Designing a nanobody against an XRE family transcriptional regulator

The target is an XRE family transcriptional regulator from Pseudomonadota: MRMRSELMMSLDDLIKKKAWTQAEAARHLGITQPRVSELVNGKIQLFSLDQLMTLLARAGYRVEMKVKKIRAQKRAA

The starting nanobody, numbered sequentially along its chain, is: QVQLQESGGGLVQAGGSLRLSCAASGSIDSSSRMGWYRQAPGKQREFVAISGSVVRIYAGSVKGRFTISRDNAKNTVYLQMNSLEPEDTAVYYCNVFGRDSDYWGQGTQVTVSA

In silico complex, binder last:
Amino acid sequence: MRMRSELMMSLDDLIKKKAWTQAEAARHLGITQPRVSELVNGKIQLFSLDQLMTLLARAGYRVEMKVKKIRAQKRAA
Amino acid sequence: QVQLQESGGGLVQAGGSLRLSCAASGSIDSSSRMGWYRQAPGKQREFVAISGSVVRIYAGSVKGRFTISRDNAKNTVYLQMNSLEPEDTAVYYCNVFGRDSDYWGQGTQVTVSA
């Protein structure tokens, strides 16, 4: 959930900072204009993690995920 | 209100390394994204890297050469730039953005000589 939210917000921000119209964003991301509208309106439930990563890759970006460290319970060895 | 202070720019020969720092003053929560953009003379500003809480995103042209990192305790983001090339020459801008905020630094010049 947090990963999808971060990717979607980052895509929205990148579109804004590129000053792309929705038509231009659709072309660069390889999706339809209505799909871009869903993205920029934050309809996160309509996008999977895989779909968001694919959109970023098509725009020429690379995504790294921070591995969440599982905190071990303290036990004497 | 957030103020950004960049440091670490300079002149370096091709193949060299630089480390940029950007310290944010004021209150920034861990969900804010911190990143770097750059603008070469005569070109539009372009994305370099963003560090969020669980993901990092890089422009394809810098992946593998640049590493973004973040110290949340100091509200500081770093950009380690290795294997620098003349096309990396630009003013590098720190950017911090969240739900309703978008802050920019003044920029630091990076010049890579052939």

All structures and changes in binding described here are predictions from a computer model, not measurements.

What happens if the binder takes G52→D/R56→M? Both sit in CDR2. The backbone of G52 hydrogen-bonds to the target's K66, while R56 pairs its backbone with the target's E64 and rests against K66, despite their shared positive charge. The pair is predicted to be very harmful, and no reliable binding pose emerges. Glycine allows backbone shapes that aspartate resists, which may matter here, but the mutations are not tested separately. The starting design remains the current lead.

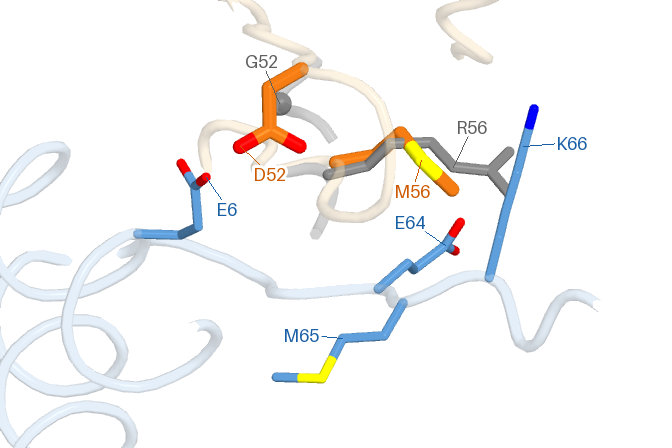
The binder's G52→D/R56→M is shown near target E6, E64, M65 and K66, with old side chains gray, new ones orange and target residues blue. Here and below, any dashes link polar atoms that lie close in one sampled model; some don't hold up in repeat predictions, and the text doesn't count them.

How does R56→F/A59→V compare? R56 lies along the target's E64 and K66, and A59, also in CDR2, only grazes the target's G60 and Y61. This round is predicted to be harmless, with no real gain, so the lead stands. F56 keeps the backbone pairing and leans on both E64 and K66, V59 stays peripheral, and the binder's G52 loses its bond to K66. Removing a like charge beside K66 is apparently not enough to improve this variant.

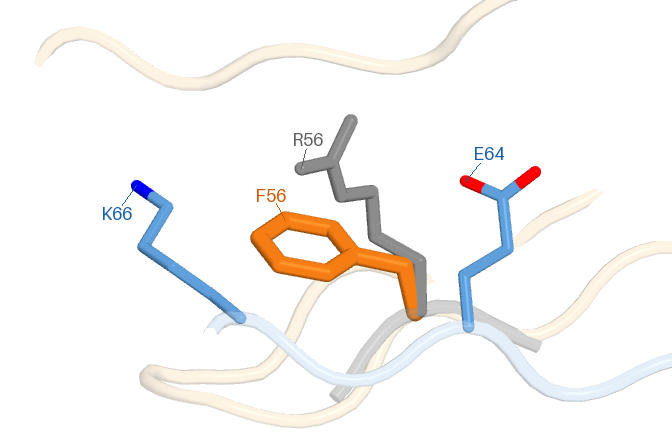
R56→F is shown beside target E64 and K66.

What about I57→F/Y58→R, further along CDR2? I57 nestles against the target's L56 and Y61, while Y58 pairs its backbone with the target's R62 and lays its ring on E64. The prediction is of severe harm, with no dependable pose. Phenylalanine may crowd the hydrophobic patch, or arginine may be repelled by R62.

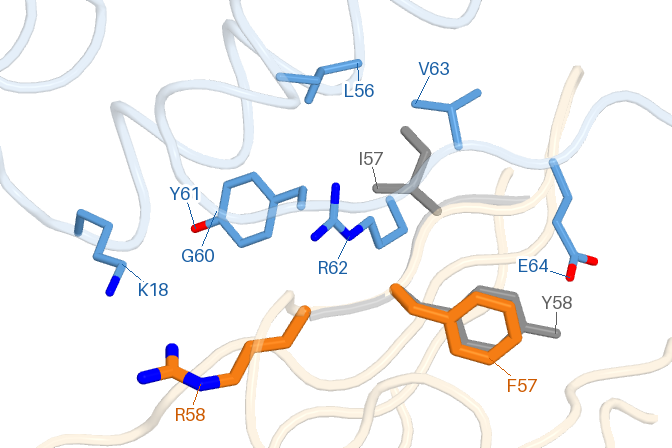
I57→F/Y58→R is shown with target L56, Y61, R62 and E64.

Can the binder exchange two rings for small residues, with Y58→S/F97→G? Y58 covers the target's E64, and F97 in CDR3 touches D13 on a target helix. Together the mutations are predicted to be strongly harmful, and the model cannot place the binder with confidence. Lost packing is a plausible cause, as is a floppier CDR3.

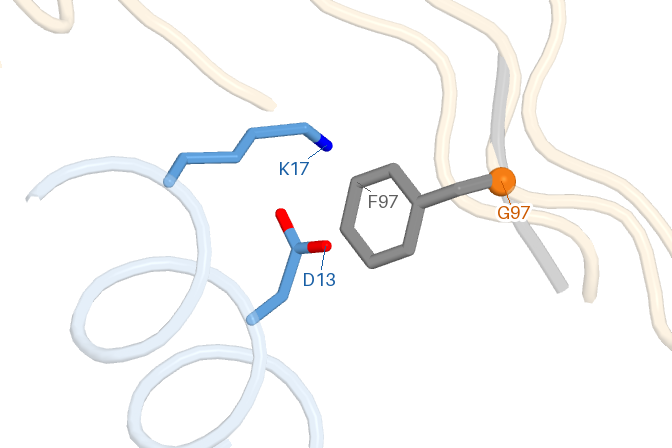
F97→G is shown near target D13 and K17.

Would the aspartates of Y58→D/N95→D suit the target? Y58 runs beside the target's R62 and E64, and N95 in CDR3 hydrogen-bonds to the target's K17. The predicted effect is very harmful, leaving no convincing pose. Although R62 and K17 offer positive charges, the acidic E64 and D13 lie close by and may repel the new side chains.

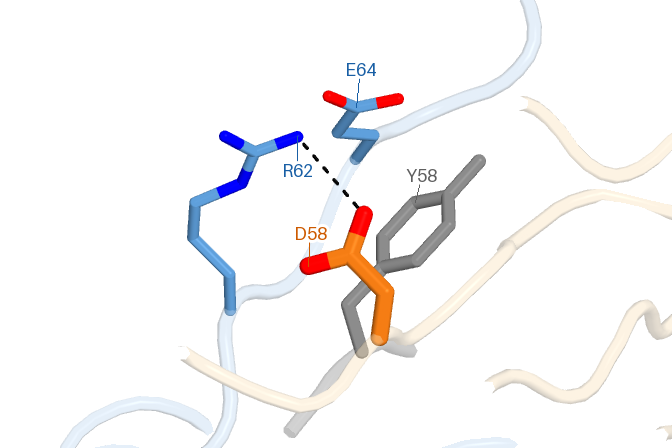
Y58→D is shown beside target R62 and E64.

And if the combination is Y58→D/A59→E? Y58 again gives up the ring that lies on the target's E64, while A59 has only a faint touch on the target's G60 and Y61. This too is predicted to be highly harmful, with the pose unresolved. Every round so far that removes the ring at 58 has fared badly, suggesting that it matters, although each carried a second mutation.

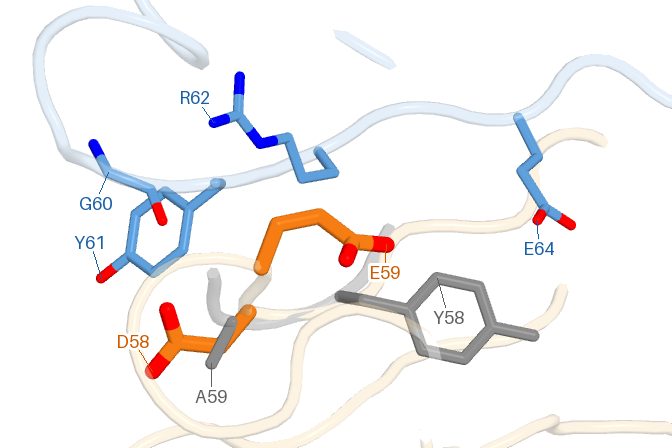
Y58→D/A59→E is shown with target G60, Y61, R62 and E64.

What does S53→N/R56→I do? S53 in CDR2 hydrogen-bonds to the target's E6 through both backbone and side chain, and R56 sits against the target's K66. The pair is predicted to be harmless but no better, and the starting design stays in front. N53 retains only the backbone bond, while I56 keeps the pairing with E64 and the contact with K66. Both positions seem to work largely through their backbones.

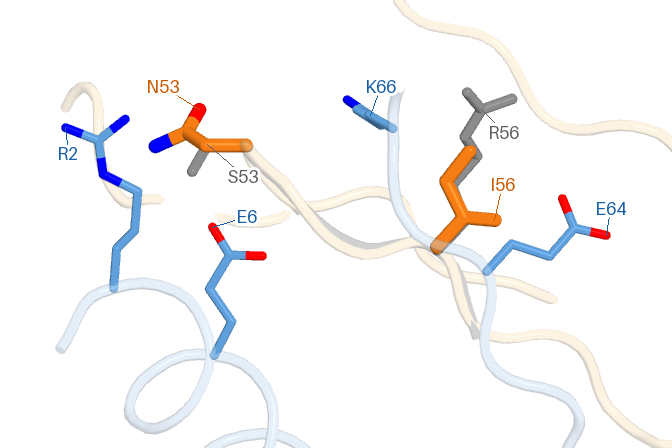
S53→N/R56→I is shown with target R2, E6, E64 and K66.

Where does S53→V/V55→F take the design? Both old residues hydrogen-bond to the target's E6, and V55 also touches E6 and L7 on that helix. The change is predicted to be helpful, and it becomes the current lead. F55 now reaches M3, V63 and M65 as well, bridging the target's helix and strand. Both new residues keep their backbone bonds to E6, though the serine's side-chain bond goes and the binder's V54 loses its packing on R2 and E6. Filling this hydrophobic groove probably drives the gain, but neither mutation is tested alone.

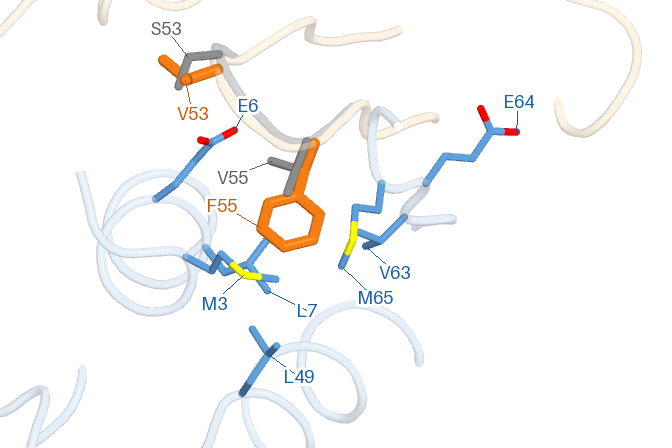
S53→V/V55→F is shown with target M3, E6, L7, V63 and M65.

Does Y58→W alter the picture? In the current lead, Y58 pairs its backbone with the target's R62 and rests on R62 and E64. Tryptophan is predicted to be harmless, without an advantage, so tyrosine stays. W58 preserves the pairing and the contact with R62 but lets go of E64. This fits the idea that the position needs a broad aromatic face more than tyrosine specifically.

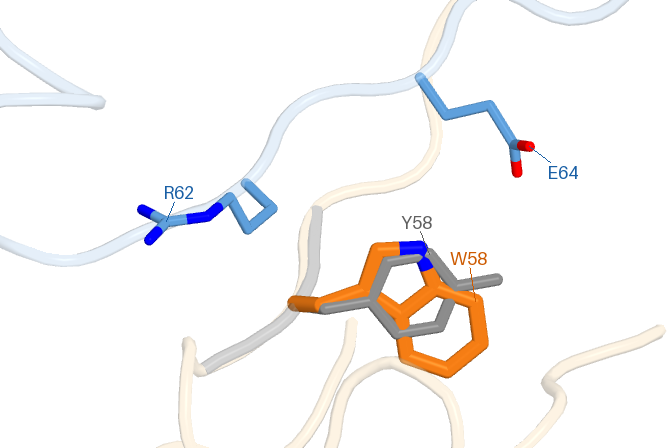
Y58→W is shown beside target R62 and E64.

What follows from F55→Q/A59→T? F55 fills the groove lined by the target's M3, L7, V63 and M65, while A59 hardly meets the target. Heavy harm is predicted. Q55 hydrogen-bonds to the backbone of E6 and still touches E6, L7 and M65, but no longer M3 or V63. The binder's S51 and G52 also lose their bonds to K66, and its K63 leaves the target's R62. Since the similarly shaped valine was tolerated at 59, a polar amide in a greasy groove is the likelier cause.

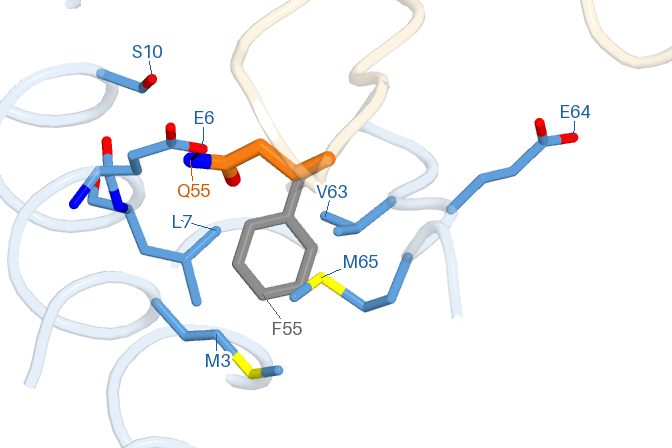
F55→Q is shown with target M3, E6, L7, V63 and M65.

How does the binder respond to R33→I/R56→L? R33 in CDR1 now just brushes the target's S10, and R56 pairs with the target's E64 and lies against K66. The combination is predicted to be very harmful, and no trustworthy pose is found. The light contact made by R33 does not explain a loss this large.

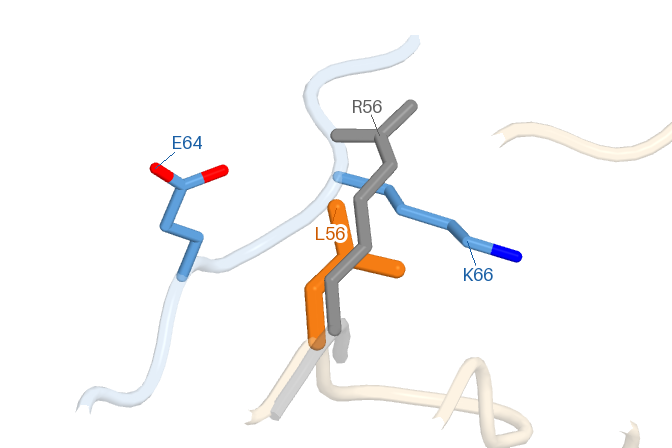
R56→L is shown beside target E64 and K66.

What of S51→N/Y58→P, both in CDR2? S51 hydrogen-bonds to the target's K66, and Y58 holds the target's strand at R62 and E64. This round is predicted to be deeply harmful, with no settled pose. Proline lacks both an aromatic ring and the backbone NH used in strand pairing, so it is a natural suspect, though asparagine may contribute.

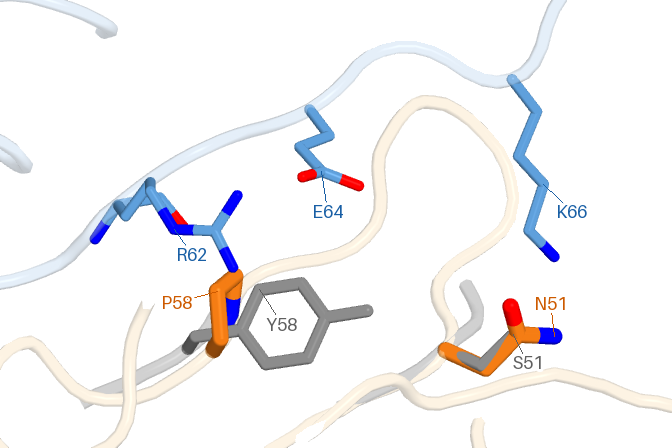
S51→N/Y58→P is shown with target R62, E64 and K66.

What does R56→L do by itself? The arginine pairs backbone to backbone with the target's E64 and touches K66. Alone, the mutation is predicted to be harmless, and the lead is unchanged. L56 keeps both interactions. The earlier loss with R33→I/R56→L therefore points to the isoleucine at 33, either by itself or in that combination.

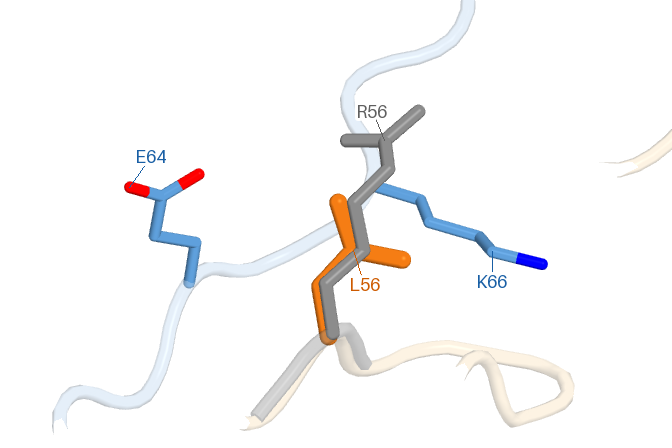
R56→L is shown with target E64 and K66.

How does R33→Y fare? The CDR1 arginine has only its glancing contact with the target's S10. The swap is predicted to be harmless, brings no clear benefit and is not kept. Y33 settles against the target's E6 and M9, while the binder's R56 comes close to the like charge of K66. Position 33 apparently needs no positive charge, and may simply suit a long side chain better than a short, branched one.

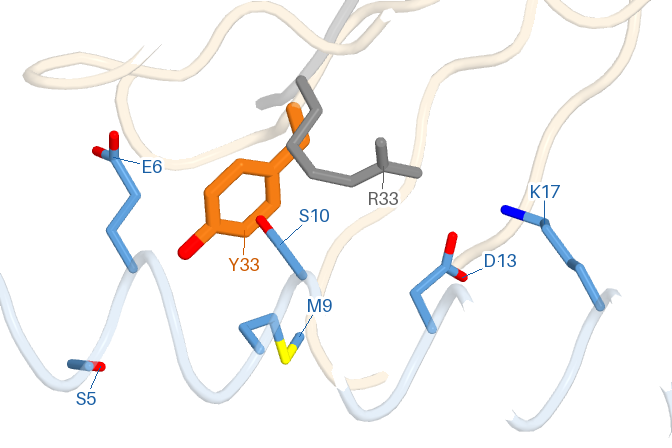
R33→Y is shown near target E6, M9, S10 and D13.

What is the effect of S31→D/F55→Y? S31 in CDR1 has no lasting contact with the target, whereas F55 sits among the target's M3, L7, V63 and M65. The model predicts a very harmful change and offers no firm pose. Tyrosine may push a hydroxyl into hydrophobic surroundings, though the added negative charge at 31 cannot be ruled out.

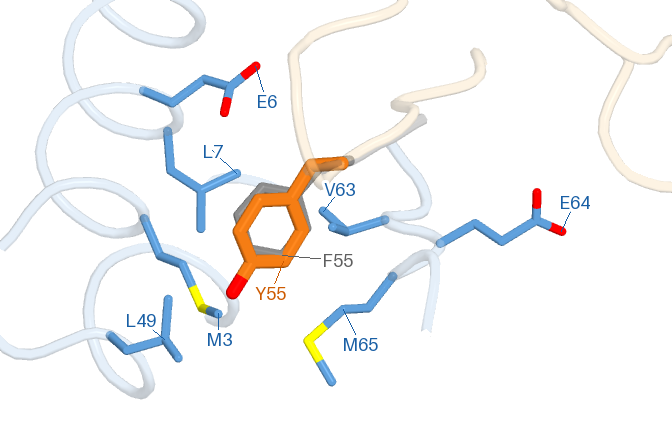
F55→Y is shown with target M3, L7, L49, V63 and M65.

How do the hydrophobic swaps V54→I/F55→L turn out? V54 in CDR2 touches the target's M3 and makes backbone bonds to E6 and K66, next to F55 in the groove. They are predicted to be markedly harmful. Yet L55 reaches the same target residues as phenylalanine, and I54 adds R2. Elsewhere, the binder's R33 engages the target's S10, and its framework F47 loses the target's L14. These contacts do not readily explain the drop, although leucine may fill the groove less snugly.

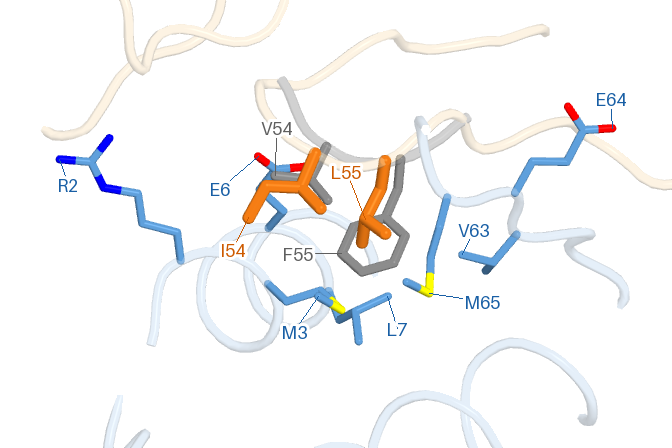
V54→I/F55→L is shown with target R2, M3, E6, L7, V63 and M65.

What comes of R56→Y/F97→S? R56 lies along the target's E64 and K66, and F97 rests on the target's D13. The prediction is that this pair is helpful, and it takes over as the current lead, keeping V53 and F55. Y56 preserves the interactions of arginine, S97 trades the D13 contact for a hydrogen bond to K17, and the binder's R33 now presses on the target's S10. A small polar residue may suit the charged D13 and K17 patch better than a phenyl ring, but the credit cannot be divided between the mutations.

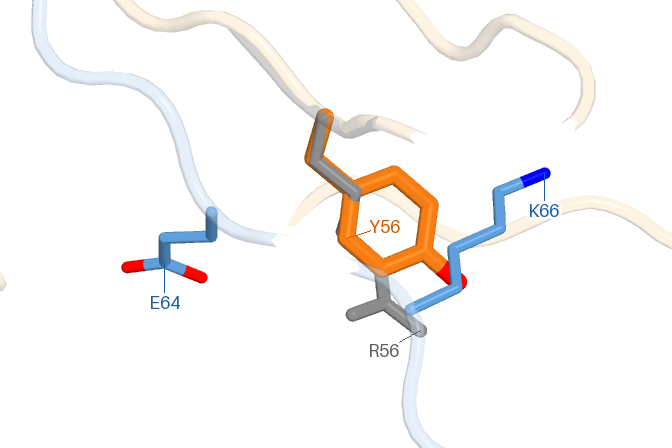
R56→Y is shown beside target E64 and K66.

What does V54→F change? The valine touches the target's M3, with its backbone bonded to E6 and K66. This mutation is predicted to be helpful and joins the lead. F54 keeps those interactions and spreads across M1, R2 and E6, while the binder's Y56 gains contact with E64. Because it is made alone, the gain belongs to this mutation, probably because the ring covers more of the target's N-terminal end.

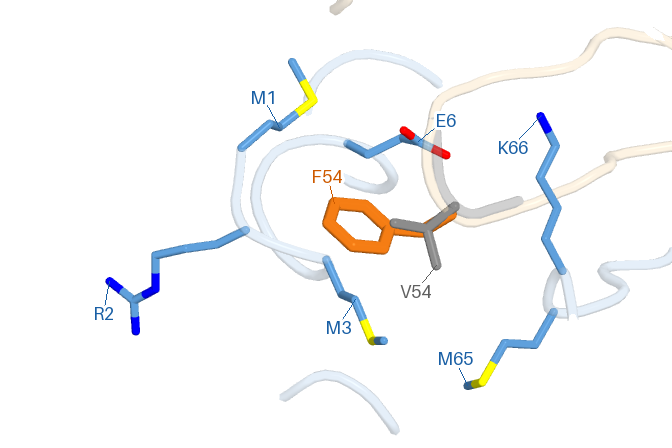
V54→F is shown with target M1, R2, M3, E6 and K66.

The best design overall carries S53→V/V54→F/V55→F/R56→Y/F97→S, has a confidently modelled interface and is predicted to bind far better than the start: QVQLQESGGGLVQAGGSLRLSCAASGSIDSSSRMGWYRQAPGKQREFVAISGVFFYIYAGSVKGRFTISRDNAKNTVYLQMNSLEPEDTAVYYCNVSGRDSDYWGQGTQVTVSA

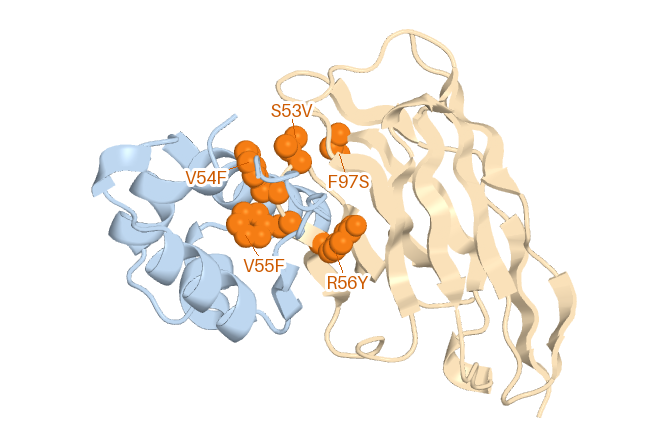
The final complex is shown with the target pale blue, the binder pale orange and the side chains that differ from the start as orange spheres.

What does this target want from a binder? The predictions favor a CDR2 that runs along the target's strand and adjoining loops, with binder positions 54, 56 and 58 and framework G60 pairing backbones with the target's K66, E64, R62 and G60, respectively. They favor phenylalanine at 54 over the target's N-terminus, phenylalanine at 55 in the groove of M3, L7, V63 and M65, and tyrosine or tryptophan at 58. Positions 53 and 56 accept varied side chains.

Around this core, the best model keeps the binder's I57 on the target's L56 and Y61, and its F47 on L14 and Y61. The binder's polar N95, S97 and acidic D102 meet the target's K17, flanked by framework Y37 and W104.

The predictions argue against glutamine, tyrosine or leucine at 55, a non-aromatic residue at 58, isoleucine at 33 and aspartate in place of G52. These cautions come from paired mutations, so they are less certain than the predicted benefit of phenylalanine at 54.